User: The target is a bacterial type II toxin-antitoxin mRNA interferase toxin of the RelE/StbE family.

Target sequence: MVLFLTKTFQKNFQKLPKNIQTKVENSLRKIHLNPYTGKKLLGELEGEFSFRLGKYRIIYFIYREKNIWIETVRHRKDVYKKK

Starting antibody, with heavy (HC) and light (LC) chains each numbered sequentially: VH: QVQLQQSGPGLVKPSGTLSLTCAVSGASVSGFGFYSWVRQSPGRGLEWIGGIYQFGATDYSPSLKSRVTMSVDQPKNQFSLHLTSVTAADTAVYYCARRKYDDSYWGQGTLVTVSS VL: DIQLTQSPSSLSVSVGDRVTITCRASQAIRNFLAWYQQKPGKAPKLLLYAASNLQSGVPSRFSGSGSGTDFTLTISSLQPEDFATYYCQHLSSGSFFGGGTKVEIK

Backbone model:
């Protein structure tokens, strides 16, 4: 099981305060150990997962059973907004 | 800017171990991105050897898996390739590379010759 | 494992020609495909990522298309500096390359 970070995730991660960045990194370790620990999303986000970190959400999907793609990290009030 | 500098011997005896190191500057070896080794035999195409991913996960080419290991030295900001039981078929130019989703950085290449 | 089959293995072409190179994956890989250019004695250079996105600094005459299993690299009007070998690569934990396509002067 290997973890990949998207461009969108990296951009959003860099904007976070450093203490939140550390918590996000720890959350990525948990997702890496068990990708099914996040909540499976439905509707237009079907096939994606959401990992809760306080006010933030990490959105990811599993590619070919062995790869985890981390799509973004956002404040929970922004996760369902159109970009 | 990210730079990759390779080091290691260019000559290895048959049945010996090929060992190469890639020093990374401008990015952390434990940061975002994935680090890989690729080789190219003279006049042939690119062959992926293996990769090092987030949190120390490794994956190796199935044809080389029994003979290859990769490691990270975080204090030195380096990653390494070890390929055991080499034969003349392992003679190639070896590249280290750093790949992010939208960019790619490569070392200068090291010709490694396996000869008795 | 995903196999990538490039075709043709080589092309003889003239400056100004439209060049089309294909890469076929043995299984669907969405758009997780990159294209590289390699000149003799040099490391490969990334041209396109995610099948169709141009890397910074790559001329607009290069384009990519496809998703799933069939992918195409197109050079709309070949320039003298475009004579090189081109490789596709699947972006996953097994980062395999296609066999390459050598583009040569006619």
């Amino acid at each position: 099981m290997v973890l990949f970070l998207t461009k969108t995730f990296q951009k959003n991660f860099q904007k976070l305060p450093k203490n939140i960045q550390t918590k996000v990194e720890n959350s990525l370790r948990k997702i890496h150990l068990n990708p099914y620990t996040g909540k499976k999303l439905l509707g237009e986000l079907e096939g994606e997962f959401s990992f809760r970190l306080g006010k933030y959400r990490i959105i990811y999907f599993i590619y070919r059973e062995k790869n985890i793609w981390i799509e973004t990290v956002r404040h929970r009030k922004d996760v369902y907004k159109k970009k | 800017q990210v730079q990759l500098q390779q080091s290691g011997p260019g000559l290895v005896k048959p049945s010996g171990t090929l060992s190469l190191t890639c020093a990374v500057s401008g990015a952390s070896v434990s940061g975002f991105g994935f680090y890989s080794w690729v080789r190219q035999s003279p006049g042939r195409g690119l062959e992926w050897i293996g990769g090092i991913y987030q949190f120390g996960a490794t994956d190796y080419s199935p044809s080389l898996k029994s003979r290859v290991t990769m490691s990270v030295d975080q204090p030195k900001n380096q990653f390494s390739l070890h390929l055991t039981s080499v034969t003349a078929a392992d003679t190639a130019v070896y590249y280290c590379a750093r790949r992010k989703y939208d960019d790619s950085y490569w070392g200068q290449g090291t010709l490694v010759t396996v000869s008795s | 494992d995903i196999q990538l089959t490039q075709s043709p293995s080589s092309l003889s072409v003239s400056v100004g020609d439209r060049v089309t190179i294909t890469c076929r994956a043995s299984q669907a890989i969405r758009n997780f495909l990159a294209w590289y250019q390699q000149k003799p004695g040099k490391a490969p250079k990334l041209l396109l990522y995610a099948a169709s996105n141009l890397q910074s600094g790559v001329p607009s005459r290069f384009s990519g298309s496809g998703s799933g299993t069939d992918f195409t690299l197109t050079i709309s009007s070949l320039q003298p500096e475009d004579f090189a070998t081109y490789y596709c690569q699947h972006l996953s934990s097994g980062s395999f390359f296609g066999g390459g396509t050598k583009v040569e002067i006619k």

Every structure and binding effect discussed here is a computed prediction, not a measurement.

What does LC I29A do?

Model: It scores below the starting design. LC Ile29, in CDR-L1, hydrogen-bonds through its backbone to target Tyr63, and the alanine mutant cannot be placed reliably on the target. Alanine has the same backbone, so the larger side chain may matter for holding the loop in shape.

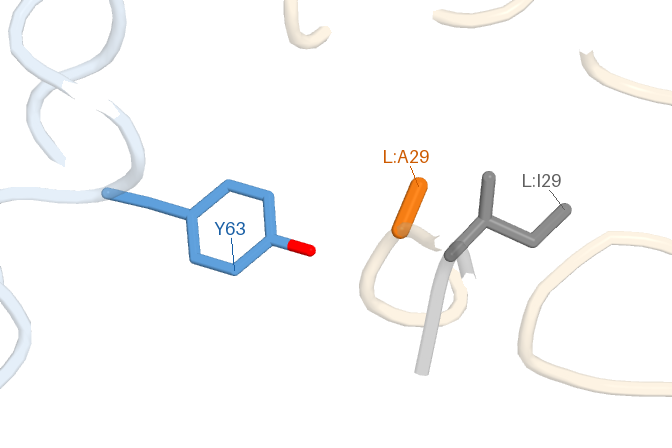
Close-up of LC I29A near target Tyr63, with the old side chain gray, the new one orange and target residues blue. Only one of the repeated predictions is pictured each time, with dashes for its possible hydrogen bonds; the text counts only contacts that most of the models share.

User: What about HC F55V?

Model: This comes out far behind in the prediction. HC Phe55, in CDR-H2, rests against Leu28, Arg29 and His32 on a target helix. With valine, the binding position is uncertain. In this loop context, the shorter side chain probably cannot cover the same surface.

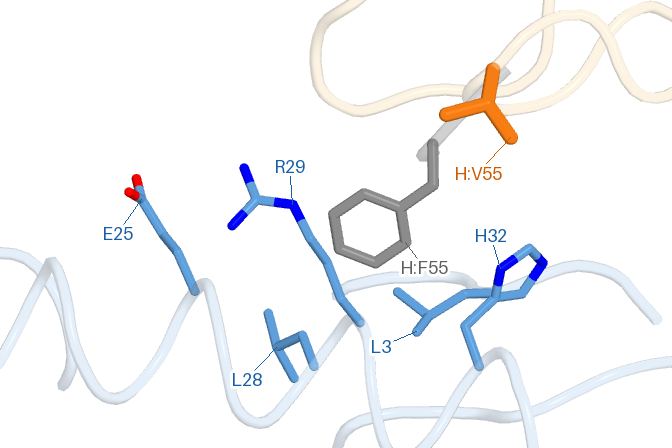
HC F55V beside target Leu3, Glu25, Leu28, Arg29 and His32.

User: And HC F55Y, which keeps the ring?

Model: It is expected to hurt, though less severely. Again no dependable complex emerges. Tyrosine's hydroxyl may be awkward to accommodate where phenylalanine meets the helix, so the starting design remains the running best.

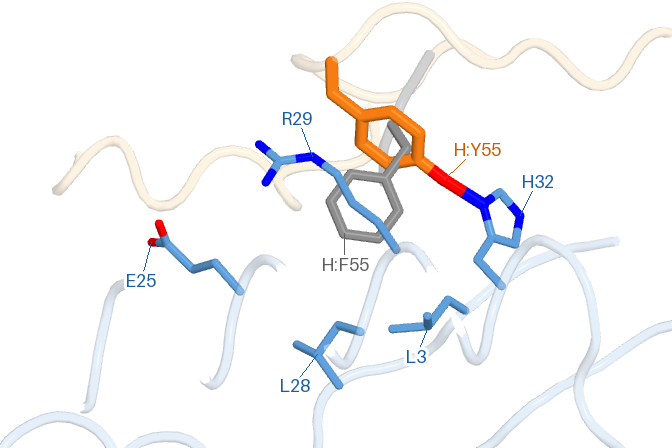
HC F55Y with target Leu28, Arg29, His32 and nearby residues.

User: How do HC F34G and F55W fare together with LC R30M and F32V?

Model: The mutant scores far below the start. Besides the helix contact at HC 55, it alters HC Phe34, which lies against target Phe4, and LC Arg30 and Phe32, which cover target Phe61 and Tyr63. Its placement is unresolved. Removing rings from these aromatic contacts is plausibly costly, but no single replacement can be blamed.

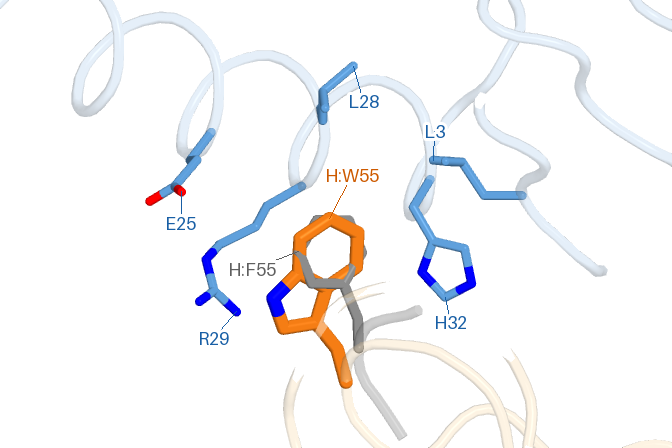
HC F55W near target Glu25, Leu28, Arg29 and His32.

User: What happens with HC F34W, Y53F and F55P plus LC R30D?

Model: The prediction puts this far behind too, with no trustworthy binding position. HC Tyr53 originally lies over target Val2 and Phe4. Proline could distort the CDR-H2 loop that carries it, while aspartate at LC 30 offers a short, negative side chain to an aromatic patch. Their separate effects are unknown.

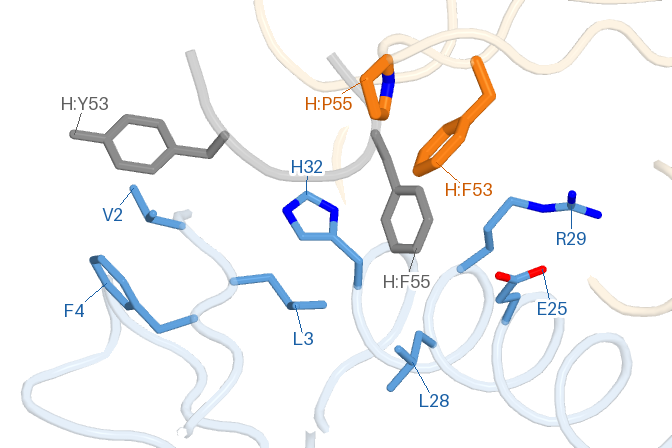
HC F55P and Y53F with target Val2, Phe4, Leu28, Arg29 and His32.

User: What does HC G33A do?

Model: It is expected to help, and becomes the running best. Neither glycine nor alanine at this CDR-H1 position touches the target consistently, so contacts do not explain the gain. Alanine may restrict the backbone between HC Phe32 and Phe34, both of which do touch it.

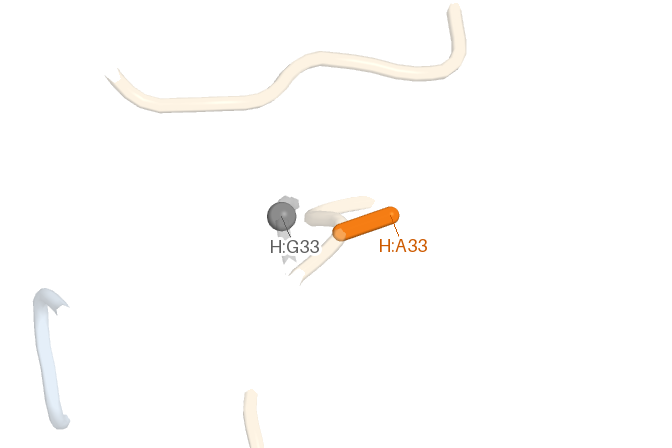
HC G33A, with no target residue close enough to draw.

User: What about HC F32Y with LC R30K, F32L and S93A?

Model: This mutant scores far below the running best and cannot be positioned with confidence. HC Phe32 had nestled among target Leu5, Phe9, Gln10 and Phe13. LC Arg30 and Phe32 had covered the aromatic patch, and LC Ser93 had touched target Val2 and bonded through the backbone with Asn67. Even modest replacements may add up when they disturb both chains' footholds.

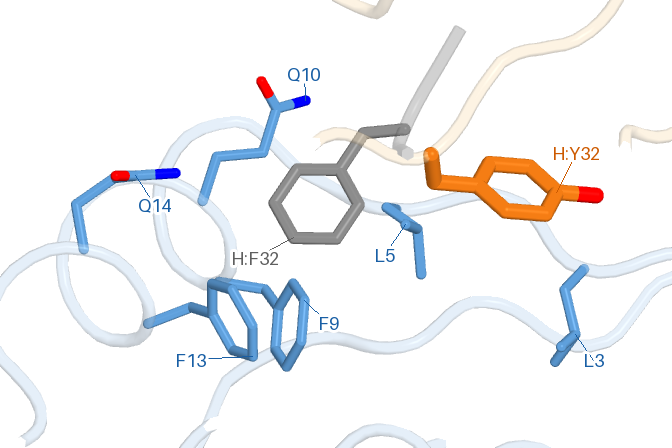
HC F32Y overlaid on the earlier design's pose, near target Leu5, Phe9, Gln10 and Phe13.

User: And HC F34W alone?

Model: It comes out behind in the prediction. Tryptophan keeps the contact with target Phe4 and also reaches Val2. Around it, HC Phe32 gains target Leu3 and Arg29, and HC Tyr53 bonds to the Leu3 backbone. However, HC Gln54 and Phe55 lose Leu3, and Phe55 also loses Leu28. With these neighbors, the larger ring seems to come at the expense of CDR-H2 packing.

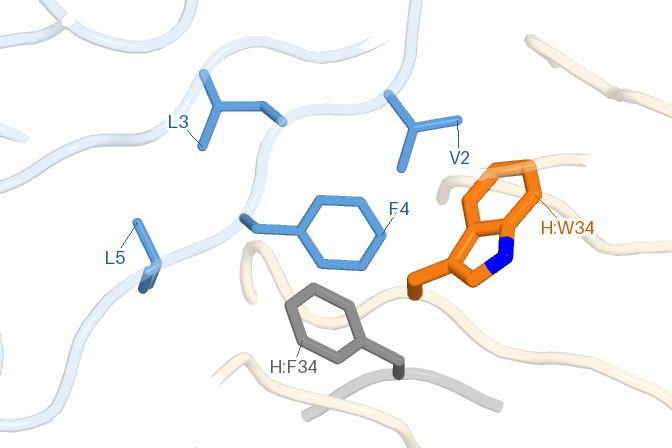
HC F34W beside target Val2, Leu3, Phe4 and Leu5.

User: How does HC G31N fare?

Model: It is expected to hurt a great deal. HC Gly31, in CDR-H1, has no consistent target contact, and the asparagine mutant has no reliable placement. Contacts offer no explanation, though the loop's present shape may depend on glycine's flexibility.

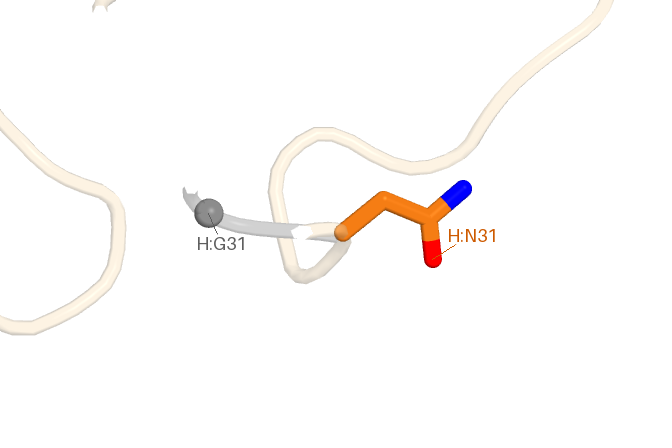
HC G31N, with no target residue within drawing range.

User: What does HC Q54L do?

Model: It scores far above the running best and takes its place, keeping HC Ala33. Glutamine at this CDR-H2 position touches target Leu3, whereas leucine settles against Leu5. LC Ser92 also gains a hydrogen bond to target Asn67, while HC Phe55 leaves Leu3. A nonpolar side chain probably suits this leucine-rich surface better than an amide does.

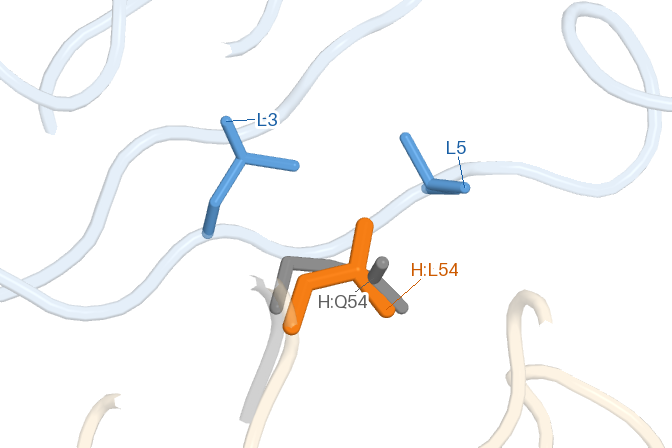
HC Q54L next to target Leu3 and Leu5.

User: What about HC F34W, R99E and K100D with LC G94P?

Model: Together they come out ahead in the prediction, and all are carried forward. HC Trp34 stays on target Phe4. In CDR-H3, neither Arg99 nor Glu99 holds a lasting contact, and Asp100 grazes target Lys7 and Gln10, where lysine only grazed Gln10. LC Pro94, like glycine, just brushes target Lys66. LC Ser93 gains target Phe4, but some LC hydrogen bonds to Tyr63 and Asn67 disappear.

The contacts explain little. A more acidic CDR-H3 may complement this lysine-rich target, although no replacement can take individual credit. Tryptophan, unfavorable alone, is acceptable in this setting.

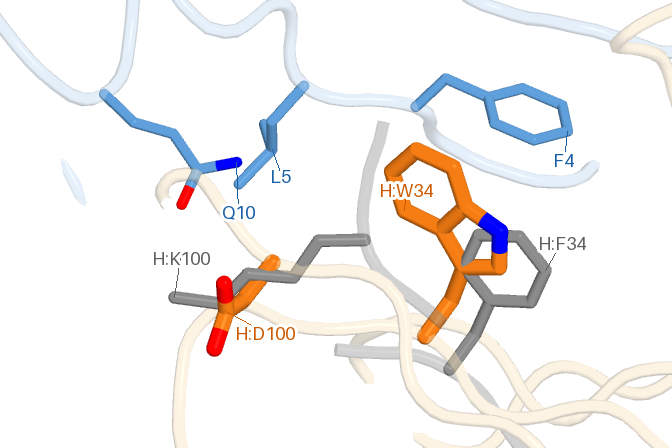
HC F34W and K100D with target Phe4, Leu5 and Gln10.

User: And HC Y53R, F55N and D59G with LC F32K?

Model: The mutant scores far below the running best, and its position on the target is uncertain. It removes the rings of HC Tyr53, HC Phe55 and LC Phe32, along with the salt bridge between HC Asp59 and target Lys66. Adding positive charge against a basic target may compound those losses.

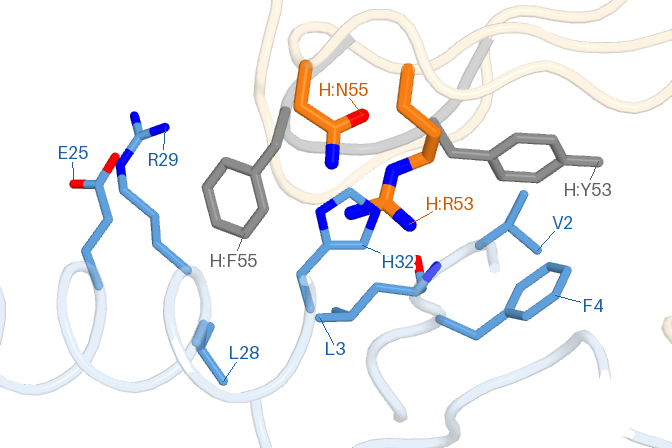
HC F55N and Y53R overlaid on the earlier design's pose, near target Val2, Phe4, Leu28, Arg29 and His32.

User: What happens with HC S28N, G31N, Y53D and F55V?

Model: This combination is expected to help, and becomes the running best. The antibody shifts on the target. HC Asp53 hydrogen-bonds to target His32, where tyrosine had covered Val2 and Phe4, and HC Val55 only skims His32. HC Asn31 forms a backbone hydrogen bond with target Glu25, which HC Ser30 now bonds to as well. HC Asn28, like serine before it, has no regular contact.

Meanwhile, HC Phe32 leaves target Leu5, Phe9 and Phe13 and picks up Leu3 and Arg29. It appears to take over the helix surface that HC Phe55 vacates. That could explain why G31N and F55V, each very unfavorable alone in earlier designs, fit here.

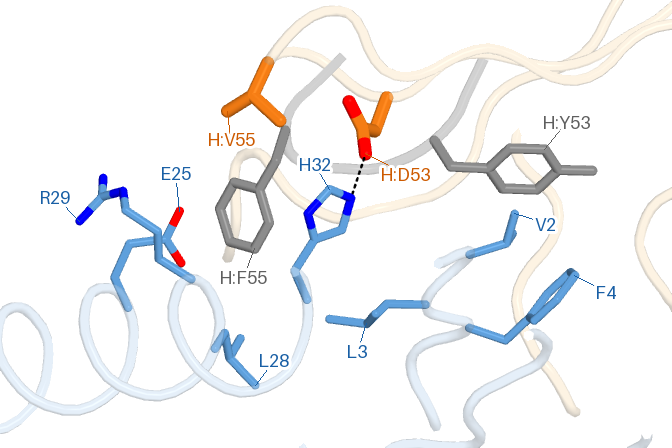
HC F55V and Y53D with target Val2, Phe4, Leu28, Arg29 and His32.

User: What does HC D102E do?

Model: It falls far behind in the prediction. HC Asp102, in CDR-H3, sits against target Thr6 and Lys7 and bonds to the Lys7 backbone. Glutamate still touches Lys7 but bonds to the Thr8 backbone instead. HC Ala33 and Asp100 lose target Leu5, and HC Asp103 loses Lys7, which LC Leu91 reaching target Trp69 does not offset. The charge is unchanged, so the extra length probably unseats the loop.

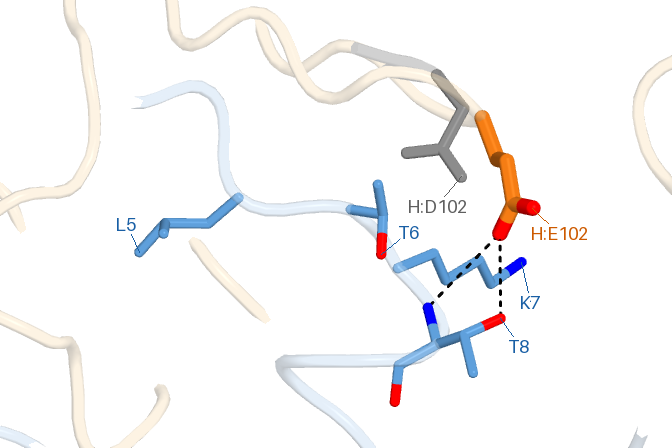
HC D102E beside target Leu5, Thr6, Lys7 and Thr8.

User: And HC D100V?

Model: It scores far below the running best. In the current arrangement, HC Asp100 touches target Leu5 and hydrogen-bonds to Gln10. Valine only brushes the stretch from Leu5 to Gln10, while HC Phe32 loses target Glu25 and HC Ala33 loses Leu5. This position seems to favor a short, acidic hydrogen-bonding group over a branched hydrocarbon.

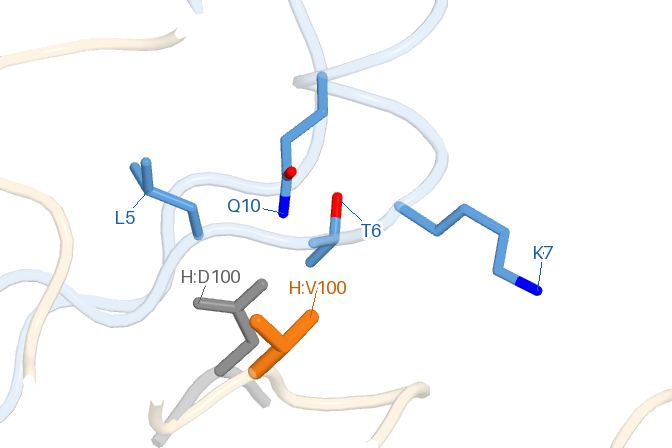
HC D100V with target Leu5, Thr6, Lys7 and Gln10.

User: How does HC S30G fare?

Model: It comes out about level in the prediction, so the running best keeps serine. Glycine gives up the hydrogen bond to target Glu25, and HC Asn31 and Phe32 also lose that residue, while HC Val29 gains target Phe9. Either the new packing compensates or the Glu25 contacts contribute little.

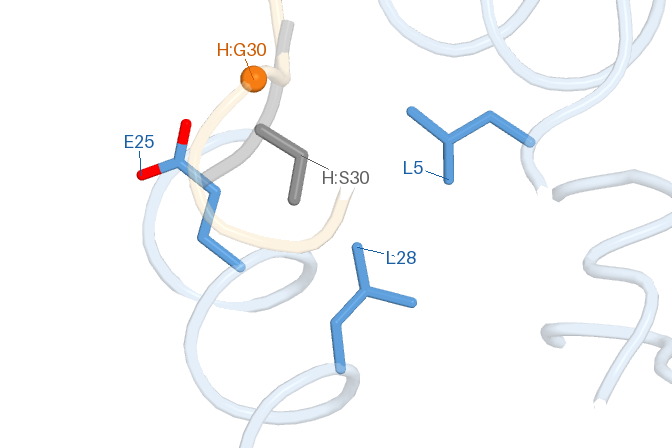
HC S30G near target Leu5, Glu25 and Leu28.

User: What about HC F32G?

Model: A large penalty is expected. HC Phe32 now lies between target Leu3, on a strand, and the helix residues Glu25, Leu28, Arg29 and His32. With glycine, no convincing complex is found. The ring likely acts as an anchor, and its removal may also loosen CDR-H1.

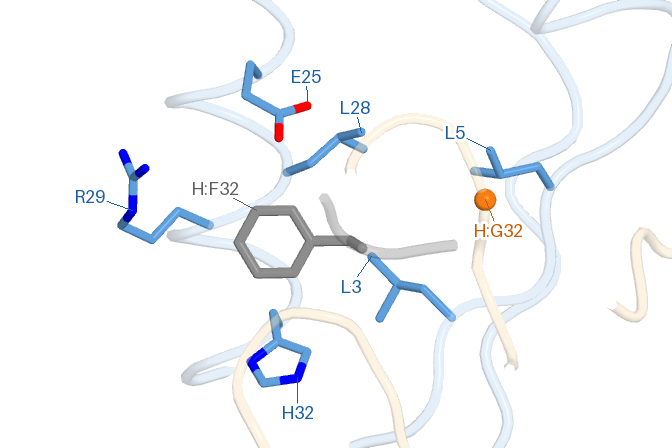
HC F32G overlaid on the earlier design's pose, near target Leu3, Glu25, Leu28, Arg29 and His32.

User: What happens with HC W34F, V55F, E99R and D100Q?

Model: The mutant scores far below the running best. Locally, little looks worse: HC Phe34 still covers target Val2 and Phe4, HC Gln100 keeps the bond to Gln10 though it loses Leu5, and HC 99 still only grazes Phe4. HC Phe55 even regains target Leu28, Arg29 and His32.

The antibody shifts, however. HC Phe32 returns to target Leu5, Phe9 and Phe13 and leaves Leu3, while HC Ser30 and Asn31 lose Glu25. The two phenylalanines may compete for the same helix surface, and CDR-H3 also loses negative charge. These effects cannot be separated.

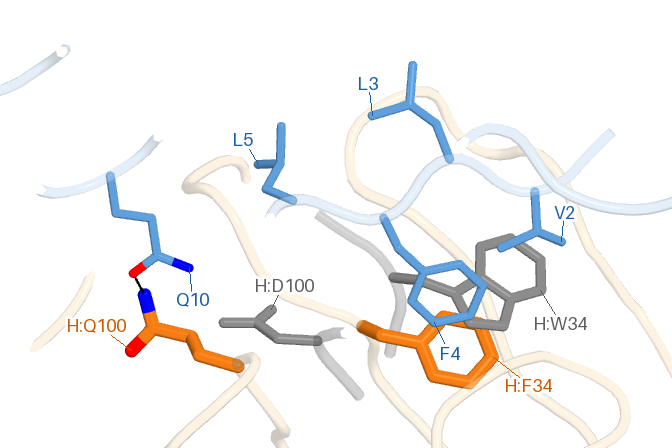
HC W34F and D100Q with target Val2, Phe4, Leu5 and Gln10.

User: Which design is best overall?

Model: It is the one carrying HC S28N, G31N, G33A, F34W, Y53D, Q54L, F55V, R99E and K100D, plus LC G94P. It scores far above the start, and its interface is predicted with confidence.

Final sequence: VH: QVQLQQSGPGLVKPSGTLSLTCAVSGANVSNFAWYSWVRQSPGRGLEWIGGIDLVGATDYSPSLKSRVTMSVDQPKNQFSLHLTSVTAADTAVYYCAREDYDDSYWGQGTLVTVSS VL: DIQLTQSPSSLSVSVGDRVTITCRASQAIRNFLAWYQQKPGKAPKLLLYAASNLQSGVPSRFSGSGSGTDFTLTISSLQPEDFATYYCQHLSSPSFFGGGTKVEIK

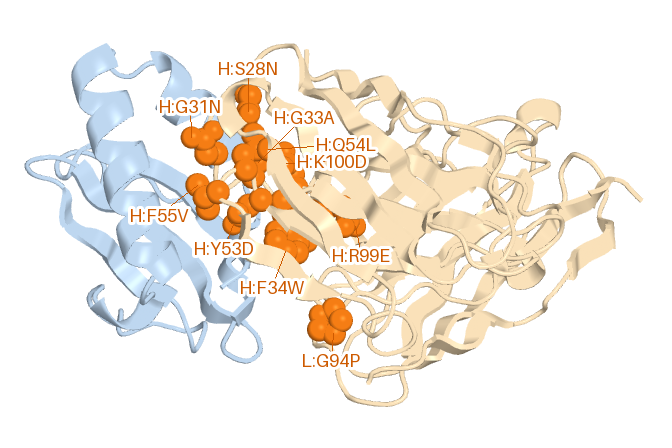
The whole final complex, with the target pale blue, the binder pale orange and side chains that differ from the start as orange spheres.

User: What does this target want from a binder?

Model: The predictions favor a phenylalanine against the target helix at Leu28, Arg29 and His32. HC Phe32 supplies it in the best design, accompanied by a small Val55 and by Asp53 bonding to His32. They also favor a short acidic residue at both HC 100 and HC 102, facing the target from Leu5 to Gln10. Alanine at HC 33 and leucine at HC 54 each help when introduced alone, although Leu54 is not among the final design's main contacts.

The best design also keeps HC Trp34 on target Val2 and Phe4, HC Asp59 paired with Lys66, and LC Phe32 and His90 against the aromatic surface around Tyr63. Their individual contributions are less certain.

The predictions argue against shrinking LC Ile29, lengthening HC Asp102, making HC 100 nonpolar, or removing the ring on the helix without another to take its place. Added positive charge looks unpromising, though it appears only in combinations. Replacements at HC 31, 34 and 55 depend on their neighbors, and are best judged together with the surrounding loops.